A binder for this site had to cover exposed β-strands on which hydrophobic side chains sit among arginines, making nonpolar contact without leaving charged groups stranded. The target was a coenzyme Q-binding protein COQ10 START domain-containing protein from Verrucomicrobiota.

Target sequence: MNPNSFQPNESTQTMESLPIAMNAGRQSIVVRAPTLKVYERWSQFENFPRFITPVREVRRIDDTHFSFTCLRDGKERKCVVRVLLRIPDQRIAWRTISHGFASGVVSFERTFNQDTEITLRIRSIYNPSTLSQRLEEYLRNFKRLIEDSAPTV

The starting design was a 90-residue helical minibinder: MKLSKEQIASLKEEFIEAVRRLKEEGVYIDDFFALIFIFEDGVDESNPDVRIFAEMARILRDSQYGGKIARKFGEDALSKLKALVKALRQ

Predicted structure:
């Protein structure tokens, strides 16, 4: 599940008539890299397919609007995400706008040994009880991507 | 966390639009959760507009439990949000 993406009602196939109960997910992980690098890499949303498995493509529309294409059950589903706030090296806040039922914040904090703790907080009507597990998976994939590239220097 | 002048201007528009949509379309929960989350970790409220944002976020958070679908969002909370929007526009 992409924290910056919209999920069509078809993907949940439950309670589509009532967006009443929204799941909230929160996950953190420590990445062994400086906060500047971690923030910059996460901010390159076009690279989300490399670590957020459902995301097939992210296209920049403008500085605050991005088109996400996700693959679910063999079907491509699209949404537009609006970035509400960018605080360099600290925070990015976002929401979906075309079928706006997901939003979140990613936060970046420097640890005592100069690594980075990333925290994802997401609220959405499309997320099953496995939201935290999926967020953990995406963070772990991101961590691997960043840390594996560091040893090549 | 301290917000820049540009960030304050952008958030002002987001909060005004969120209250407008809430009145017209009921509760669109994703319009509010990111705004609420921004203020959970402490923001420098020395700027008067930022203090208004923080108050709106607290109202939205407190109403969120009862604000699922427009029919549960209390008129008192909506009236307070409208008054804060008017304060932002001054």
């Amino acid at each position: 599940m992409n924290p910056n993406s919209f999920q069509p009602n078809e993907s949940t196939q439950t309670m589509e008539s009532l967006p009443i109960a929204m799941n909230a997910g929160r996950q953190s992980i420590v990445v062994r890299a400086p906060t500047l690098k971690v923030y910059e890499r996460w901010s390159q949303f076009e690279n989300f397919p490399r670590f957020i498995t459902p995301v097939r493509e992210v296209r920049r529309i403008d500085d605050t609007h991005f088109s996400f294409t996700c693959l679910r059950d063999g079907k491509e589903r699209k949404c537009v995400v609006r970035v509400l706030l960018r605080i360099p090296d600290q925070r990015i806040a976002w929401r979906t706008i075309s079928h706006g039922f997901a939003s979140g914040v990613v936060s970046f904090e420097r640890t005592f040994n100069q690594d980075t703790e990333i925290t994802l907080r997401i609220r959405s009507i499309y997320n099953p009880s496995t939201l935290s597990q999926r967020l953990e998976e995406y963070l772990r994939n991101f961590k691997r991507l960043i840390e594996d590239s560091a040893p090549t220097v | 966390m301290k917000l820049s002048k540009e960030q304050i201007a952008s958030l002002k528009e987001e909060f005004i639009e969120a209250v407008r949509r809430l009145k017209e379309e009921g509760v669109y929960i994703d319009d509010f959760f990111a705004l609420i989350f921004i203020f959970e970790d402490g923001v420098d409220e020395s700027n008067p507009d930022v203090r208004i944002f923080a108050e709106m976020a607290r109202i939205l958070r407190d109403s969120q439990y009862g604000g699922k679908i427009a029919r549960k969002f209390g008129e008192d909370a909506l009236s307070k949000l409208k008054a804060l929007v008017k304060a932002l526009r001054q």

The binder's first helix lay against target L84, L85, R82 and R95, and its second ran along target S103–V105 and R121–R123. All structures and binding outcomes here were computed, not measured. Each design was compared with the template, the best sequence up to that point. Replacements always refer to the binder.

## Design 1: I29L/F37W

The sequence containing I29L/F37W was predicted to bind much more tightly and became the template. In helix 2, W37 kept the phenylalanine's contacts with target G104, V105, R121 and I122 and also reached R123. The binder shifted, and its D30 gained a backbone-to-backbone hydrogen bond with target S103. Loop position 29 made no consistent contact as either residue. The broader indole plausibly covered the strands better, but neither replacement was tested alone.

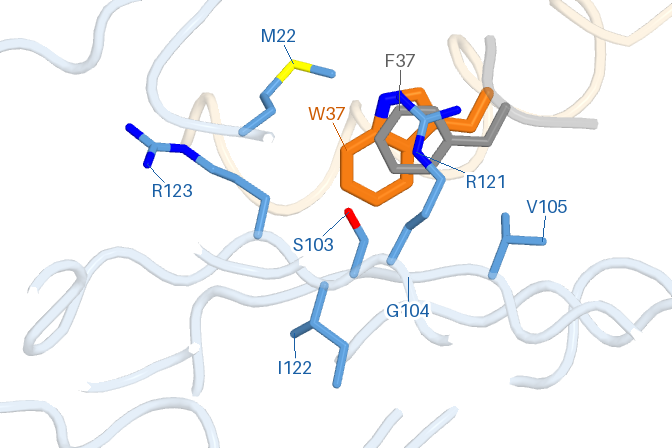
F37W beside target S103–V105 and R121–R123, with the old side chain gray, the new one orange and target residues blue. These views use one predicted model apiece and draw its polar contacts as dashes; only those that persist from model to model count as bonds in the text.

## Design 2: Y65I

In the Y65I variant, predicted recognition was far poorer than in the template. Neither residue at this loop position touched the target consistently, yet binder D30 and F33 lost hydrogen bonds to target S103. The tyrosine may have supported the binding face indirectly, and it was retained.

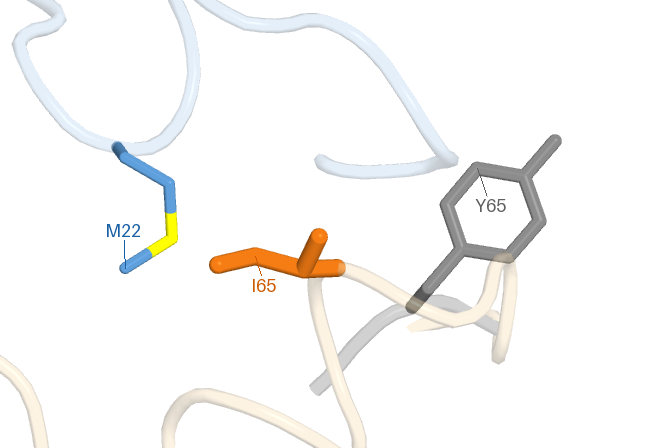
Y65I near target M22, with the old binder laid onto the new pose.

## Design 3: D31Q

The D31Q variant's modelled grip was tighter, making it the new template. The aspartate in helix 2 had only grazed the target. Glutamine hydrogen-bonded to target T96 and the G100 backbone and lay against F101, while the pose shifted and binder F32 met target R95. A longer, neutral amide, able to donate hydrogen bonds, apparently suited this patch.

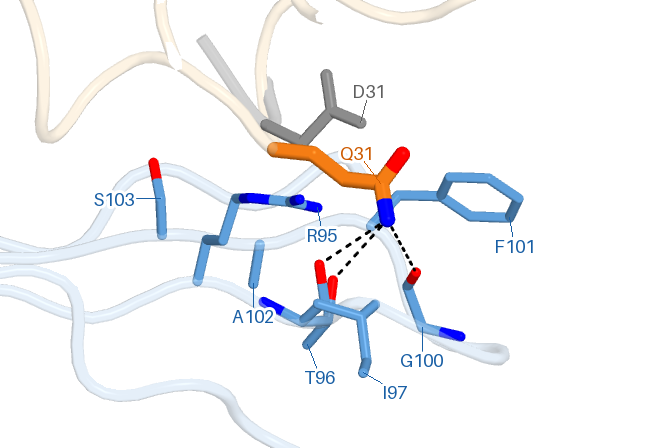
D31Q with target R95, T96, G100 and F101.

## Design 4: D30E

The sequence containing D30E bound with essentially unchanged predicted tightness and was not adopted. At the start of helix 2, glutamate preserved the hydrogen bonds to target S103 and the contact with R123–I125, but traded the R123 salt bridge for a hydrogen bond to N23. Binder F32 also left target R95. Gains and losses may have cancelled.

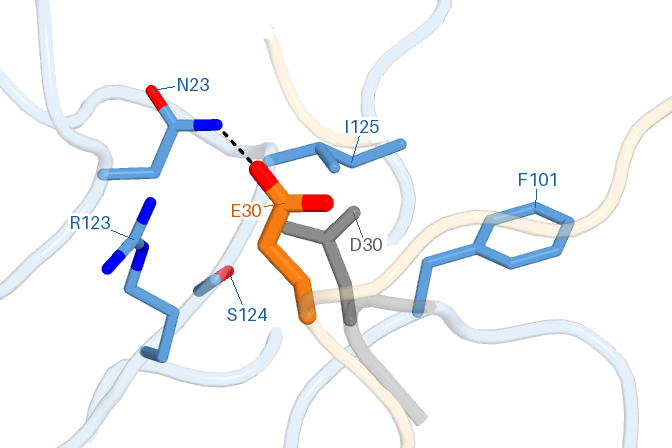
D30E with target N23 and R123–I125.

## Design 5: E14D/K72W

With E14D/K72W, computed recognition fell far below the template's. In helix 1, the shorter D14 still formed salt bridges with target R82 and R95 and touched L84, but no longer packed against those arginines, and the pose shifted. Position 72, in helix 4, had no consistent target contact before or after. Either lost reach at 14 or a fold disturbed by tryptophan could have been responsible.

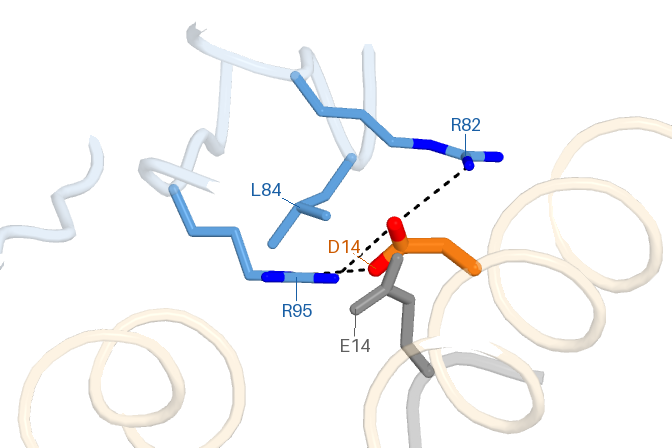
E14D with target R82, L84 and R95.

## Design 6: E14F/F33V

The E14F/F33V variant's predicted grip was looser than the template's. F14 gave up the salt bridges to target R82 and R95 and merely brushed L84. In helix 2, V33 still touched target I20 and R123 but lost the backbone hydrogen bond to S103. The shifted binder gained contacts through Q31, L35 and I38 while losing some through D30. Removing the acid was a likely cost, though it could not be separated from F33V.

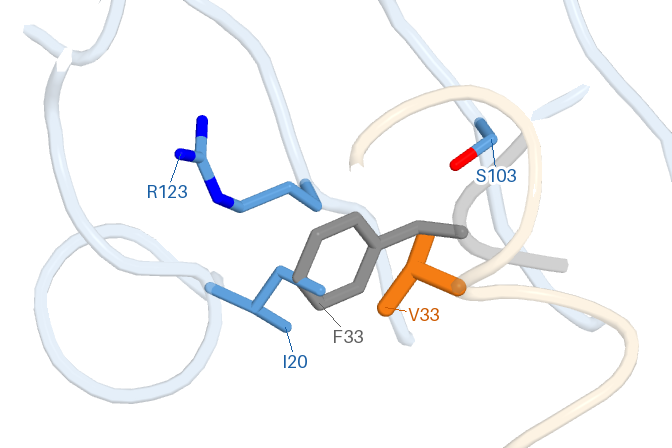
F33V with target I20, S103 and R123.

## Design 7: F33Y

The sequence containing F33Y was expected to bind about as tightly as the template, which stayed in place. Tyrosine kept the contacts with target S103 and R123 but not I20. Binder A34 gained contact with target S103, while binder D30 lost target S124. The added hydroxyl seemed tolerated without offering anything.

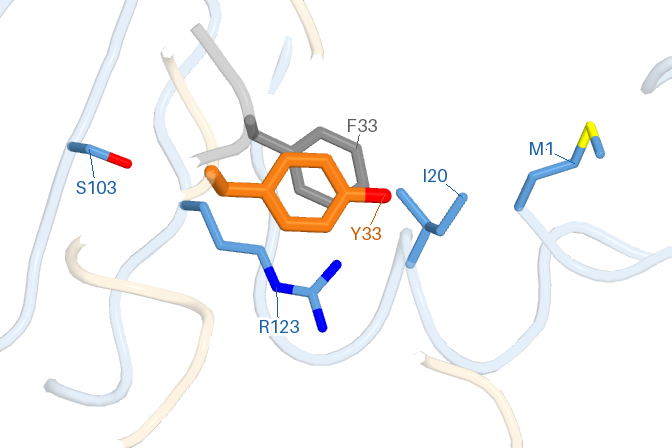
F33Y with target I20, S103 and R123.

## Design 8: Y28R

In the Y28R variant, predicted recognition was far poorer, and no reliable pose emerged. Y28, in the loop before helix 2, had rested against target F101 and I125. A flexible, charged arginine was probably a poor substitute for an aromatic ring on these hydrophobic residues.

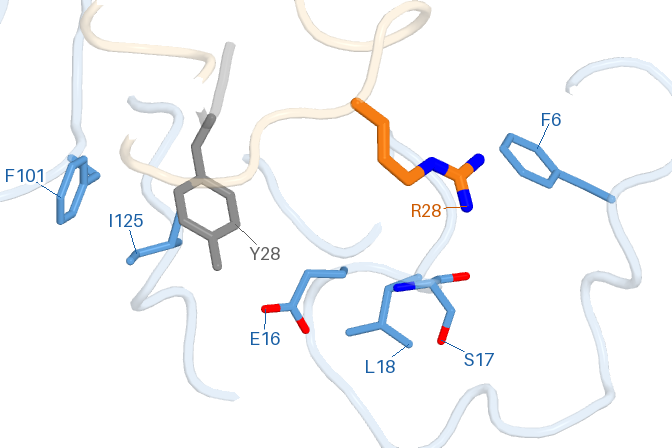
Y28R near target F101 and I125, with the variant laid onto the earlier design's pose.

## Design 9: E14R

The E14R variant's modelled grip was far looser. The binder adopted a different pose, with R14 only skimming target L84 and L85. Charge reversal presumably turned attraction to target R82 and R95 into repulsion. This single replacement gave the clearest support for keeping E14.

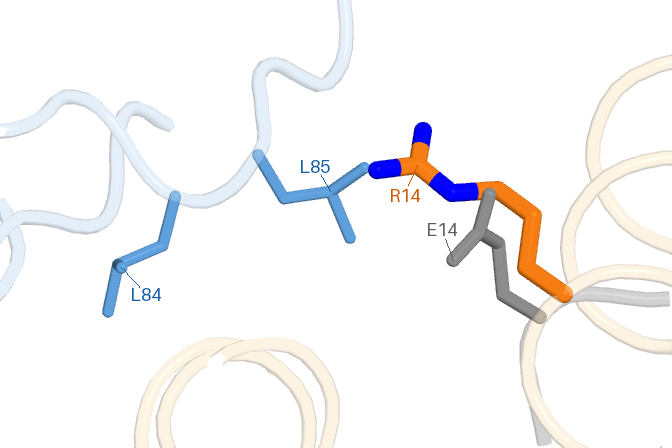
E14R with target L84 and L85, with the old binder laid onto the new pose.

## Design 10: D30P

The sequence containing D30P was predicted to bind more tightly and became the template. Proline kept a backbone hydrogen bond to target S103 and the contact with R123–I125, and binder A34 settled against target S103. The gain came despite losing the R123 salt bridge, the backbone-to-backbone bond with S103 and binder Q31's bond to the target T96 backbone. Proline often suits a helix's first turn and may have stiffened this one in a useful shape.

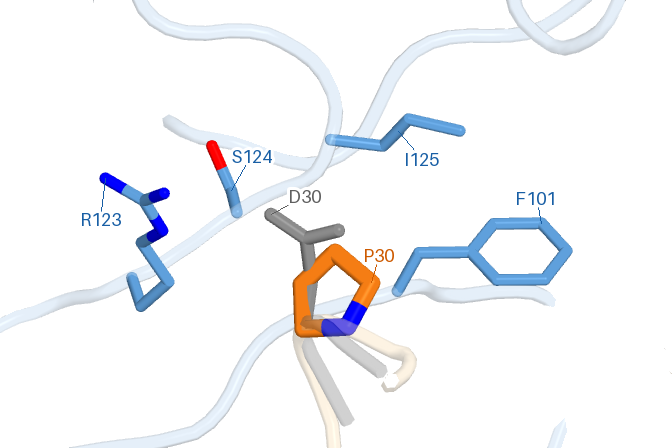
D30P with target F101 and R123–I125.

## Design 11: Q31D

In the Q31D variant, computed recognition was far poorer than in the template. The restored aspartate left target F101 and formed salt bridges with R82 and R95. The pose shifted, and binder E14 and F32 stopped packing against target R95, as did binder A34 against target S103. The new ion pairs apparently came at the expense of overall fit.

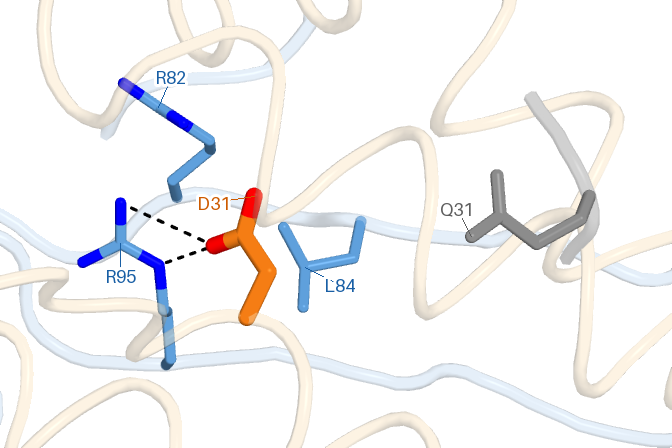
Q31D with target R82, L84 and R95, with the old binder laid onto the new pose.

## Design 12: P30H

The P30H variant's predicted grip was far looser. Histidine hydrogen-bonded to the target F101 backbone and touched F101 and I125, but left R123 and S124. Binder Q31 lost target F101, and binder A34 lost its packing on target S103 and G104. The bulky ring may have displaced helix 2.

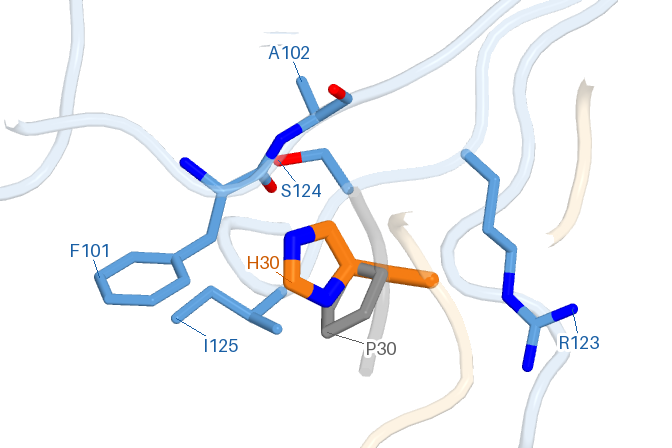
P30H with target F101 and R123–I125.

## Design 13: M1F/Q31D

The sequence containing M1F/Q31D was predicted to bind far more loosely and gave no dependable pose. In the template, the binder's terminal M1 had touched target I87, and its Q31 had touched target F101. Because Q31D alone had already been very costly, the effect of M1F remained unclear.

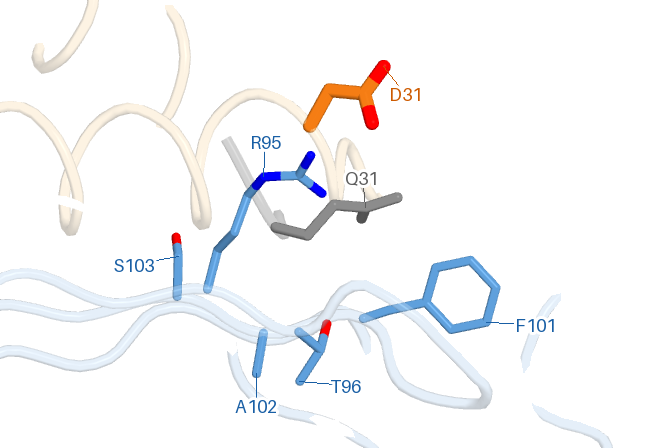
Q31D near target R95, T96 and F101, with the variant laid onto the earlier design's pose.

## Design 14: L22I

In the L22I variant, predicted recognition roughly equalled the template's, and leucine was kept. Neither residue at this helix 1 position consistently reached the target, in keeping with a neutral exchange of similar hydrophobic side chains.

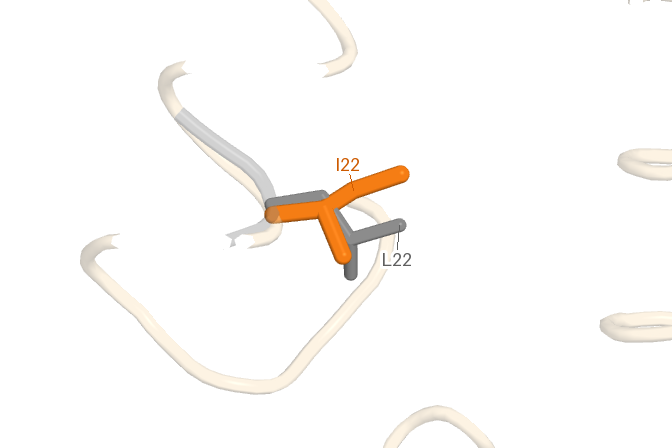
L22I, with no target residue close enough to draw.

## Design 15: R61I

The R61I variant's expected grip was far looser, with no trustworthy pose. R61, in helix 3, had made no consistent target contact, so the interface did not explain the loss. A role in the binder's own fold was possible.

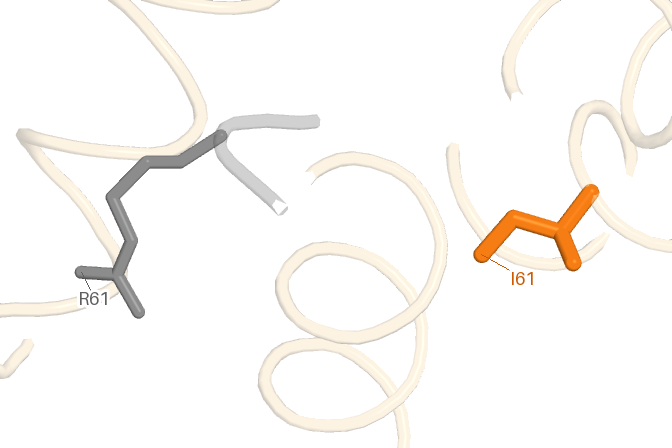
R61I, with the variant laid onto the earlier design's pose and no target residue close enough to draw.

## What the predictions favored

The best sequence was design 10, carrying I29L/D30P/D31Q/F37W. Its interface was confidently modelled, and its predicted binding was far better than the starting design's.

Final sequence: MKLSKEQIASLKEEFIEAVRRLKEEGVYLPQFFALIWIFEDGVDESNPDVRIFAEMARILRDSQYGGKIARKFGEDALSKLKALVKALRQ

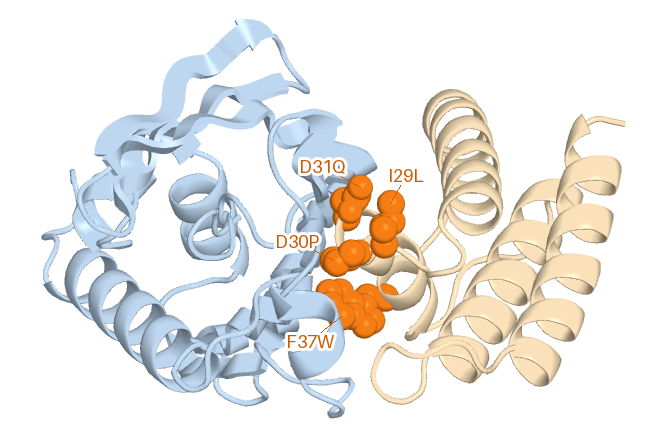
The final complex, with the target pale blue, the binder pale orange and side chains that differ from the start as orange spheres.

The predictions favored a helix 2 seated closely on the target's strands: compact proline at binder position 30 against target R123–I125, neutral glutamine at 31 beside target F101, and phenylalanine or tyrosine at 33 over target R123. Tryptophan at 37, spanning target G104, V105 and R121–R123, was favored together with L29. Outside that helix, the preferred residues were glutamate at 14, paired with target R82 and R95, and tyrosine at 28, against target F101 and I125. Binder I38 on target L85 and A93, and binder E40 and D41 opposite target R121 and R91, completed the interface but were never varied.

The changes to avoid were arginine at binder positions 14 or 28, histidine at 30, aspartate at 31, and isoleucine in place of Y65 or R61, although those two lacked consistent target contact. Even on this arginine-rich surface, the predictions favored preserving the fit of helix 2 over adding salt bridges.